# Mutations in a minibinder directed at glutathione S-transferase

The target was glutathione S-transferase from the Terrabacteria group, possibly a single domain of the protein.

Target sequence: MGEEKTIYHIVSNNLWIKSLEQGEYRGDTLDTEGFIHFSLVNQVLATANRHYHGVKGLVLLQVNTERLSSELKYEAAPWGESFPHLYGALNLDAVTCVFDFIPDANGDFVKLPF

Starting minibinder, 86 residues: HIPFEEWLLQNLLKYARIIAAQGGSEYAEVVRELDRARTDRERLAVAERGSAVGERDRARGLFGEDVNSFLGYVKAYVATLRKKLQ

Predicted complex (target, then binder):
Amino acid sequence: MGEEKTIYHIVSNNLWIKSLEQGEYRGDTLDTEGFIHFSLVNQVLATANRHYHGVKGLVLLQVNTERLSSELKYEAAPWGESFPHLYGALNLDAVTCVFDFIPDANGDFVKLPF
Amino acid sequence: HIPFEEWLLQNLLKYARIIAAQGGSEYAEVVRELDRARTDRERLAVAERGSAVGERDRARGLFGEDVNSFLGYVKAYVATLRKKLQ
Repeated sequence: MGEEKTIYHIVSNNLWIKSLEQGEYRGDTLDTEGFIHFSLVNQVLATANRHYHGVKGLVLLQVNTERLSSELKYEAAPWGESFPHLYGALNLDAVTCVFDFIPDANGDFVKLPF
Repeated sequence: HIPFEEWLLQNLLKYARIIAAQGGSEYAEVVRELDRARTDRERLAVAERGSAVGERDRARGLFGEDVNSFLGYVKAYVATLRKKLQ
């Protein structure tokens, strides 16, 4: 179960670019919740539609879990589904790809950008 | 998979080309010089100049969000190359 090599994170392009300039990615939840939220590949679209419906200017980060310097835990949401949570900053050299992530005309995310 | 520095290079070139299309002729020069570069030392010198051009243009309010994106990628690329060349 903890053998997933690739996990994903949805973020605004503005925050992502700021993180590139700063040399690490902390997101907007690390200080308040204690971890960064990630998704498995099959969780990305549901997460996008639950939290980012109609939101433009997003990117999807593809991350290699074997390169992470912070602790990764899989923790259950209230409905029982487990999600990857990163307890610390995301080191940028764990990011393998970045994709533009754009909803359709109705604001729905209907396919992965890859 | 590709090395992180190559991924950074691909993205800084993407935004340099976007800005060049908006009339940013110095960004077209950065693209050409990076295409010609043969060593990491040469790439670093070009990227450092590109970063300076981007900082100047951002301070002048030119090219909007595209220069912000370019600066994020080029500064990360410079940092990565400096570490590699230590």

All structures and effects on binding described here were computed, and none was measured.

## Binder helices 3 and 4

The first candidate, G54A in binder helix 3, showed a large loss of predicted affinity relative to the starting design, which served as the parent. G54 had made no consistent contact with the target, yet the alanine variant could not be placed on it reliably. The contacts did not explain this result, although an added methyl group might have disturbed packing within the binder.

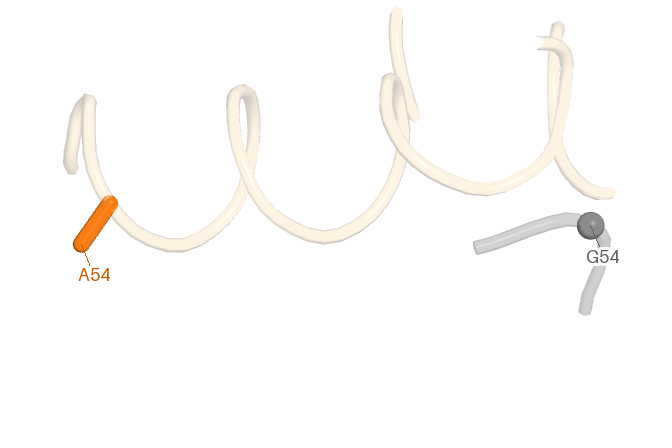
G54A overlaid on the parent's pose, with the old residue in gray and the new in orange; target residues, blue in close-ups, were too distant to be drawn. Only one of the repeated predictions is pictured each time, with dashes for its possible hydrogen bonds; the description keeps to bonds found in a majority of the models.

According to the structural model, R58S combined with Y73F greatly decreased binding. In the parent, R58 on helix 3 formed a salt bridge with target E21, and Y73 on helix 4 rested against target I17 and L20. The candidate had no dependable binding mode. Serine removed the positive charge, while phenylalanine kept the ring but lacked the hydroxyl, and either change could have been responsible.

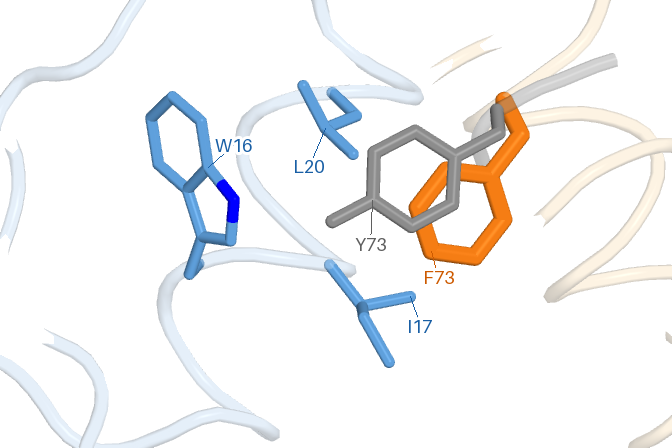
Y73F with target W16, I17 and L20.

The candidate carrying R58M and G72A behaved in the calculations as a severely compromised binder, and its position on the target was uncertain. Methionine retained much of arginine's length but could not form the salt bridge to target E21. Alanine added bulk on helix 4, where G72 had only grazed target I17, L20 and E21. The two effects could not be separated.

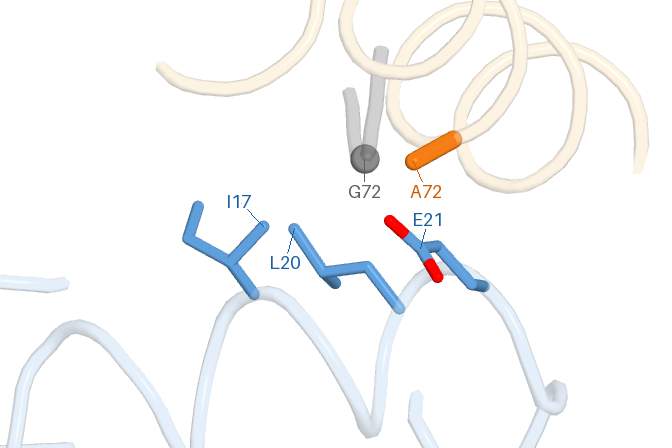
G72A with target I17, L20 and E21.

Our calculations indicated that G72N alone strongly disfavored complex formation. The glycine's light contact with target I17, L20 and E21 gave way to a poorly defined complex. Because glycine has no side chain, it can let two helices approach closely, and its sparse contacts here probably reflected a tight fit with little room to fill.

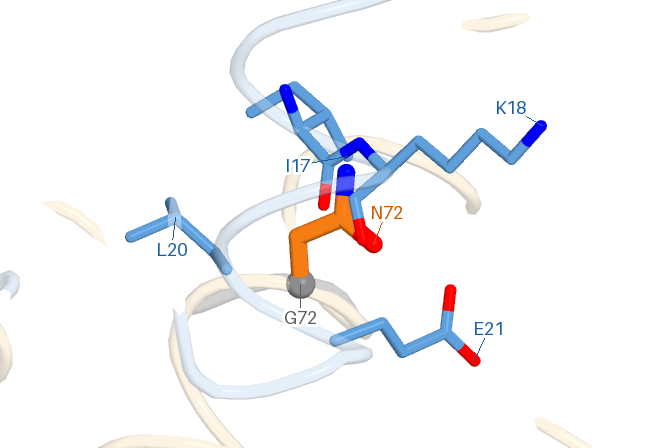
G72N overlaid on the parent's pose, with target I17, K18, L20 and E21.

For predicted binding, W7M together with G72I was harmful. W7, on binder helix 1, had lain against target W16 and V98, whereas the candidate adopted no clear orientation. Methionine gave up the broad aromatic surface, and branched isoleucine may have crowded the target helix. The loss was smaller than with G72N alone, a difference the contacts did not account for.

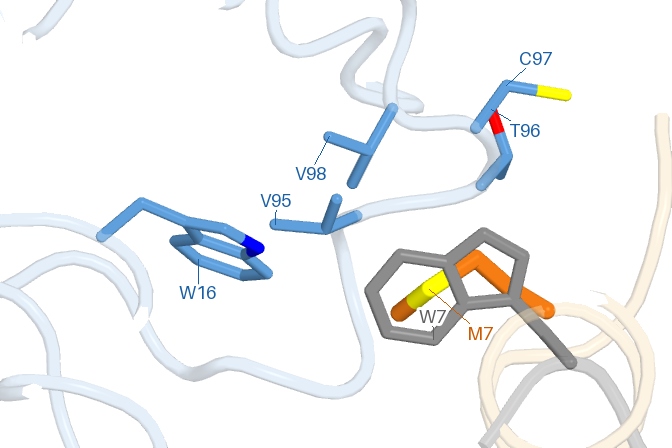
W7M with target W16 and V95 through V98.

In this model, G72F appeared to leave the binder much worse at binding the target. A phenyl ring might in principle suit the nonpolar target residues I17 and L20 beside the glycine, but no reliable complex emerged. Since polar asparagine and nonpolar phenylalanine were each damaging alone, lack of space was a likelier cause than polarity.

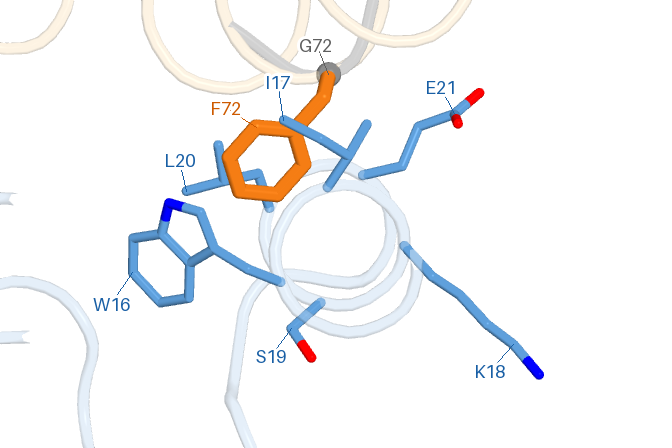
G72F overlaid on the parent's pose, with target residues W16 through E21.

## The N-terminal region and helix 4

Combining F4I with A76K produced a large drop in predicted affinity. In the parent, still the starting design, F4 on helix 1 contacted target L92, and A76 on helix 4 brushed target L20. The candidate could not be positioned with confidence. Removal of the aromatic ring and placement of a long, charged lysine beside a leucine were both plausible causes.

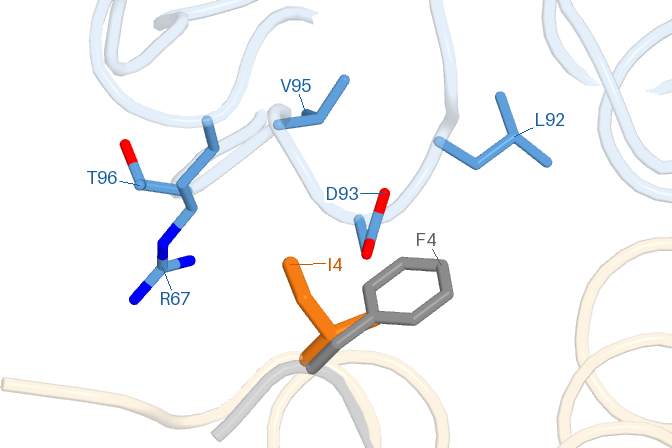
F4I overlaid on the parent's pose, with target R67, L92, D93, V95 and T96.

According to the structural model, S25P with S69A greatly increased binding, and this candidate became the parent. Binder position 25, in helix 2, had no persistent target contact as either residue, and position 69, in helix 4, touched target I17 only lightly before and after. These contacts did not explain the gain. Proline may have stiffened its part of the binder, and alanine favors helices and suits a nonpolar neighbor better than serine does, but neither mutation was tested alone.

Contacts elsewhere differed in the new parent. Binder F4 now nestled among target W16, L20, V95, T96 and V98, and its backbone formed a hydrogen bond with that of target T96.

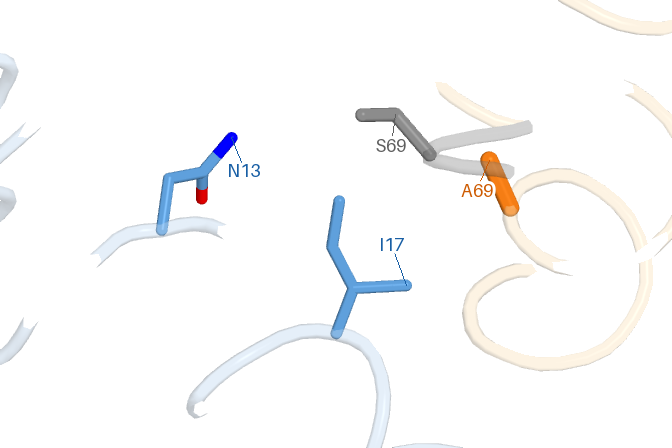
S69A with target N13 and I17.

On this background, the candidate bearing Y73S and A76P was modelled as a far poorer binder. In the parent, Y73 covered target I17 and L20, and A76 also sat against L20. The candidate had no well-defined bound arrangement. Serine removed most of a large packing surface, while proline, which lacks a backbone amide hydrogen, probably distorted helix 4.

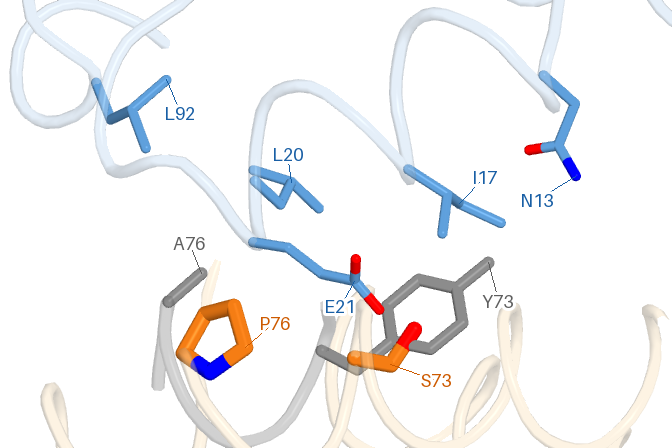
A76P and Y73S with target N13, I17, L20, E21 and L92.

The calculations indicated that H1Q with F4P strongly disfavored association. Binder H1, in the N-terminal loop, had contacted target C97, F99 and F114, of which glutamine kept only C97. Proline at position 4 retained target W16, V95 and V98 but lost L20 and T96, including the backbone hydrogen bond, as might be expected of a residue unable to donate one.

The changes extended across the interface. Binder I2 gained a backbone hydrogen bond to target V98, and binder W7 reached target N13 and I17. Meanwhile, binder R58 lost its salt bridge to target E21, and binder Y73 and K75 lost their packing against target L20 and E21, respectively. This suggested a shifted binder whose new contacts did not repay those surrendered.

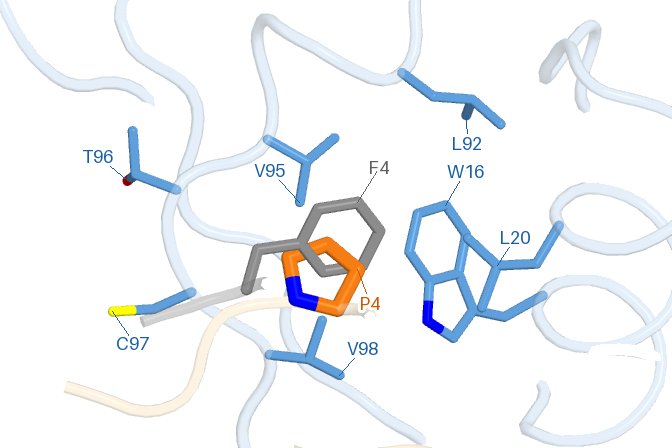
F4P with target W16, L20, L92 and V95 through V98.

H1M alone was detrimental to predicted binding. Methionine lay against target C97, F99 and F114, just as histidine had, so no lost partner accounted for the decline. The flat histidine ring may have suited the two target phenylalanines better than a flexible chain did.

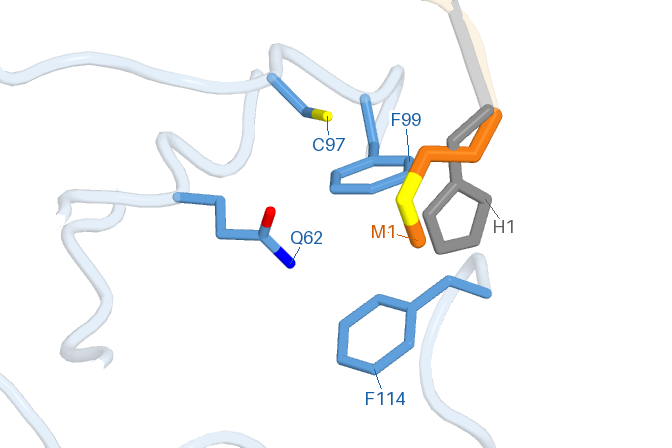
H1M with target Q62, C97, F99 and F114.

In this model, P3L with K75I appeared to make the binder much less able to bind. Leucine lost the slight contact that P3 had made with target T96, and nearby binder H1 no longer lay against target F99. On helix 4, I75 still touched target E21 but could not reproduce the lysine's salt bridge. A looser N-terminal loop, the missing charge pair, or both could have caused the loss.

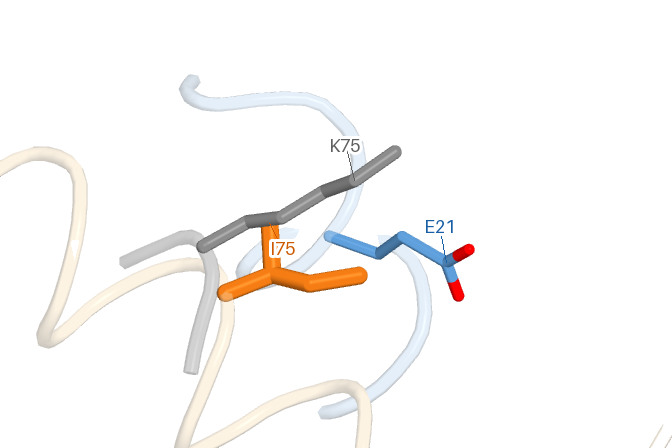
K75I with target E21.

The candidate with L8Y and A69L showed a steep fall in predicted affinity. In the parent, L8 on helix 1 leaned on target L20 and A69 skimmed target I17, but the candidate yielded no trustworthy placement. Both mutations enlarged side chains facing the same target helix, and either may have held the two surfaces apart.

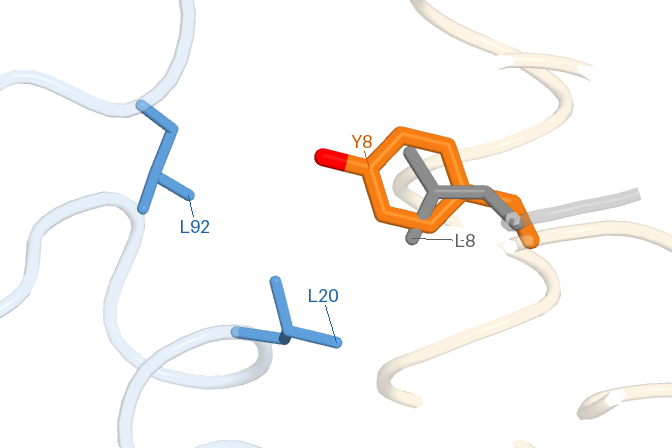
L8Y with target L20 and L92.

## Polar positions along helix 4

According to the model, K75R with K83I sharply decreased binding. Each of the parent's lysines had combined packing with a salt bridge, K75 to target E21 and K83 to target D93. The candidate's binding geometry was unresolved. Arginine preserved the charge whereas isoleucine removed it, making the lost pairing with D93 a plausible cause, although a poor fit of the bulkier arginine could not be excluded.

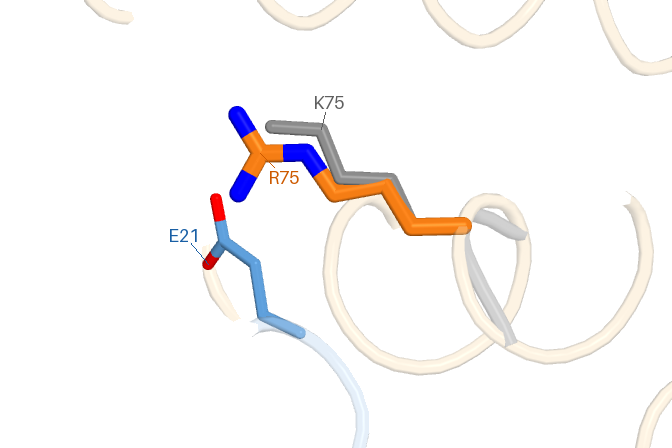
K75R overlaid on the parent's pose, with target E21.

The N68D candidate behaved computationally as a weaker binder than the parent. Both asparagine and aspartate made only glancing contact with target I17 and E21. As the two side chains are almost identical in shape, the new negative charge was the likely liability, perhaps through repulsion from target E21.

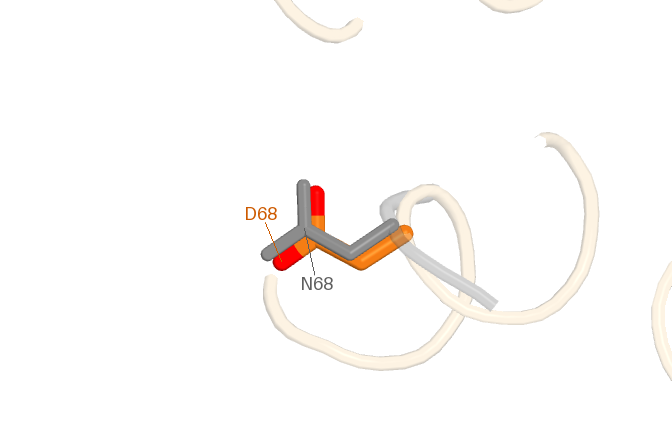
N68D, with no target residue near enough to be drawn.

## Helix 1 and the surface around target W16

For predicted binding, F4L with T80L was very harmful. Binder F4 had spanned target W16 and L20 on the helix and V95, T96 and V98 on the strand, whereas T80, on binder helix 4, had no lasting target contact. No convincing complex was obtained for the candidate. Leucine may have filled the phenylalanine's site less completely, but an indirect effect of T80L remained possible.

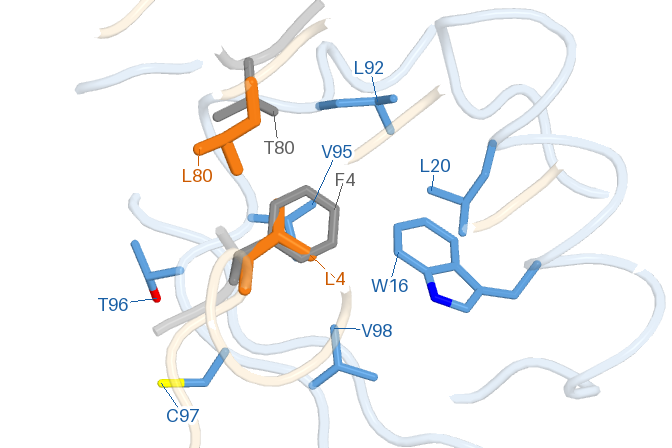
F4L and T80L with target W16, L20, L92 and V95 through V98.

In this model, W7Y appeared to leave the binder better at binding the target, and the candidate became the parent. The tryptophan had made nonpolar contact with target W16, L20 and V98. Tyrosine kept the packing against V98, gave up that against W16 and L20, and formed a hydrogen bond to W16. The gain suggested that a smaller ring with a well-placed polar group suited this site better than a broader surface.

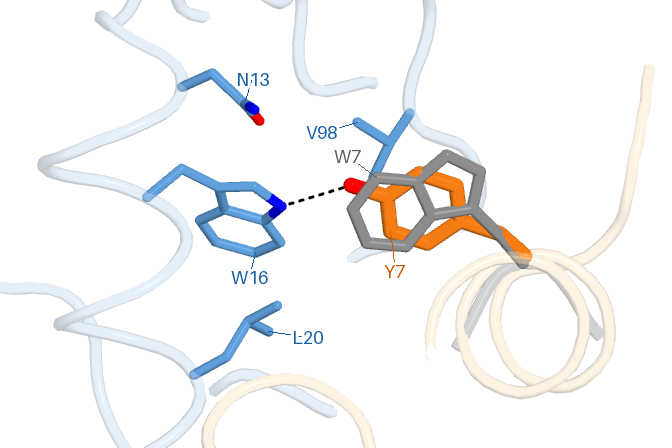
W7Y with target N13, W16, L20 and V98.

Introducing F4W and R58V into that parent brought a large loss of predicted affinity. Binder F4 had occupied the site between the target's helix and strand, with its backbone bonded to target T96, and binder R58 had paired with target E21. The candidate settled into no reliable orientation. Tryptophan may have been too large for the site, and valine could not form the salt bridge, but their separate contributions were unknown.

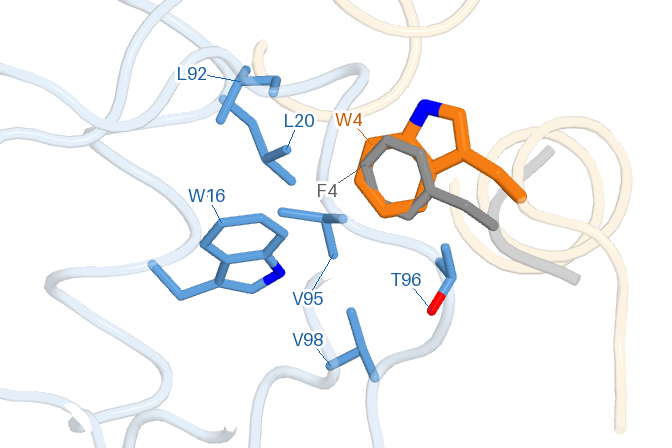
F4W with target W16, L20, L92, V95, T96 and V98.

## The interface as a whole

The best design carried S25P, S69A and W7Y. It was predicted to bind far better than the starting design, and its interface was modelled with confidence.

Final sequence: HIPFEEYLLQNLLKYARIIAAQGGPEYAEVVRELDRARTDRERLAVAERGSAVGERDRARGLFGEDVNAFLGYVKAYVATLRKKLQ

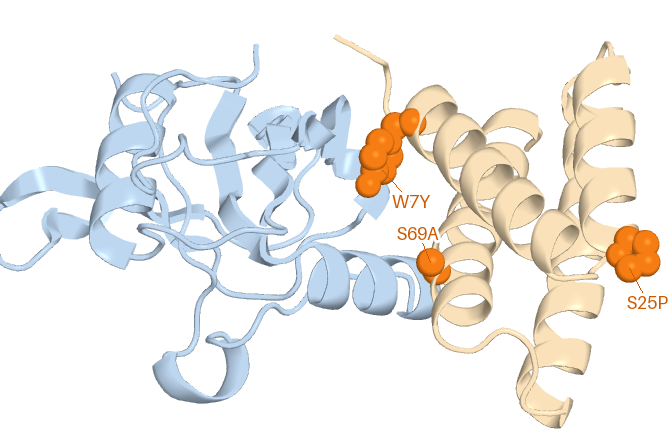
The final complex, with the target in pale blue, the binder in pale orange and the side chains that differ from the start as orange spheres.

The predictions favored a binder that covered the nonpolar surface formed by target W16, I17, L20, V95 and V98. On binder helix 1, this meant phenylalanine at position 4, bridging the target's helix and strand with a backbone hydrogen bond to T96. Tyrosine at position 7 supplied a hydrogen bond to target W16, and leucine at position 8 met target L20. Histidine was preferred to methionine at the N terminus.

On binder helix 4, the favored arrangement set Y73 against target I17 and L20 and surrounded it with small residues: alanine at 69, glycine at 72 and alanine at 76. Positive side chains complemented the target's acids, with binder R58 and K75 paired to E21 and binder K83 to D93. Every candidate that removed one of these charges fared much worse, although each also carried a second mutation. Likewise, proline at binder position 25 and alanine at 69 were supported only as a pair.

The clearest changes to avoid, each tested alone, were side chains in place of binder G54 or G72, methionine at position 1, and a negative charge at position 68 near target E21. Paired mutations argued less directly against replacing F4 or Y73, enlarging positions 8, 69 or 76, and putting proline within helix 4. Overall, the predictions favored closely fitted aromatic residues, small side chains where the helices met, and positive charges facing target E21 and D93.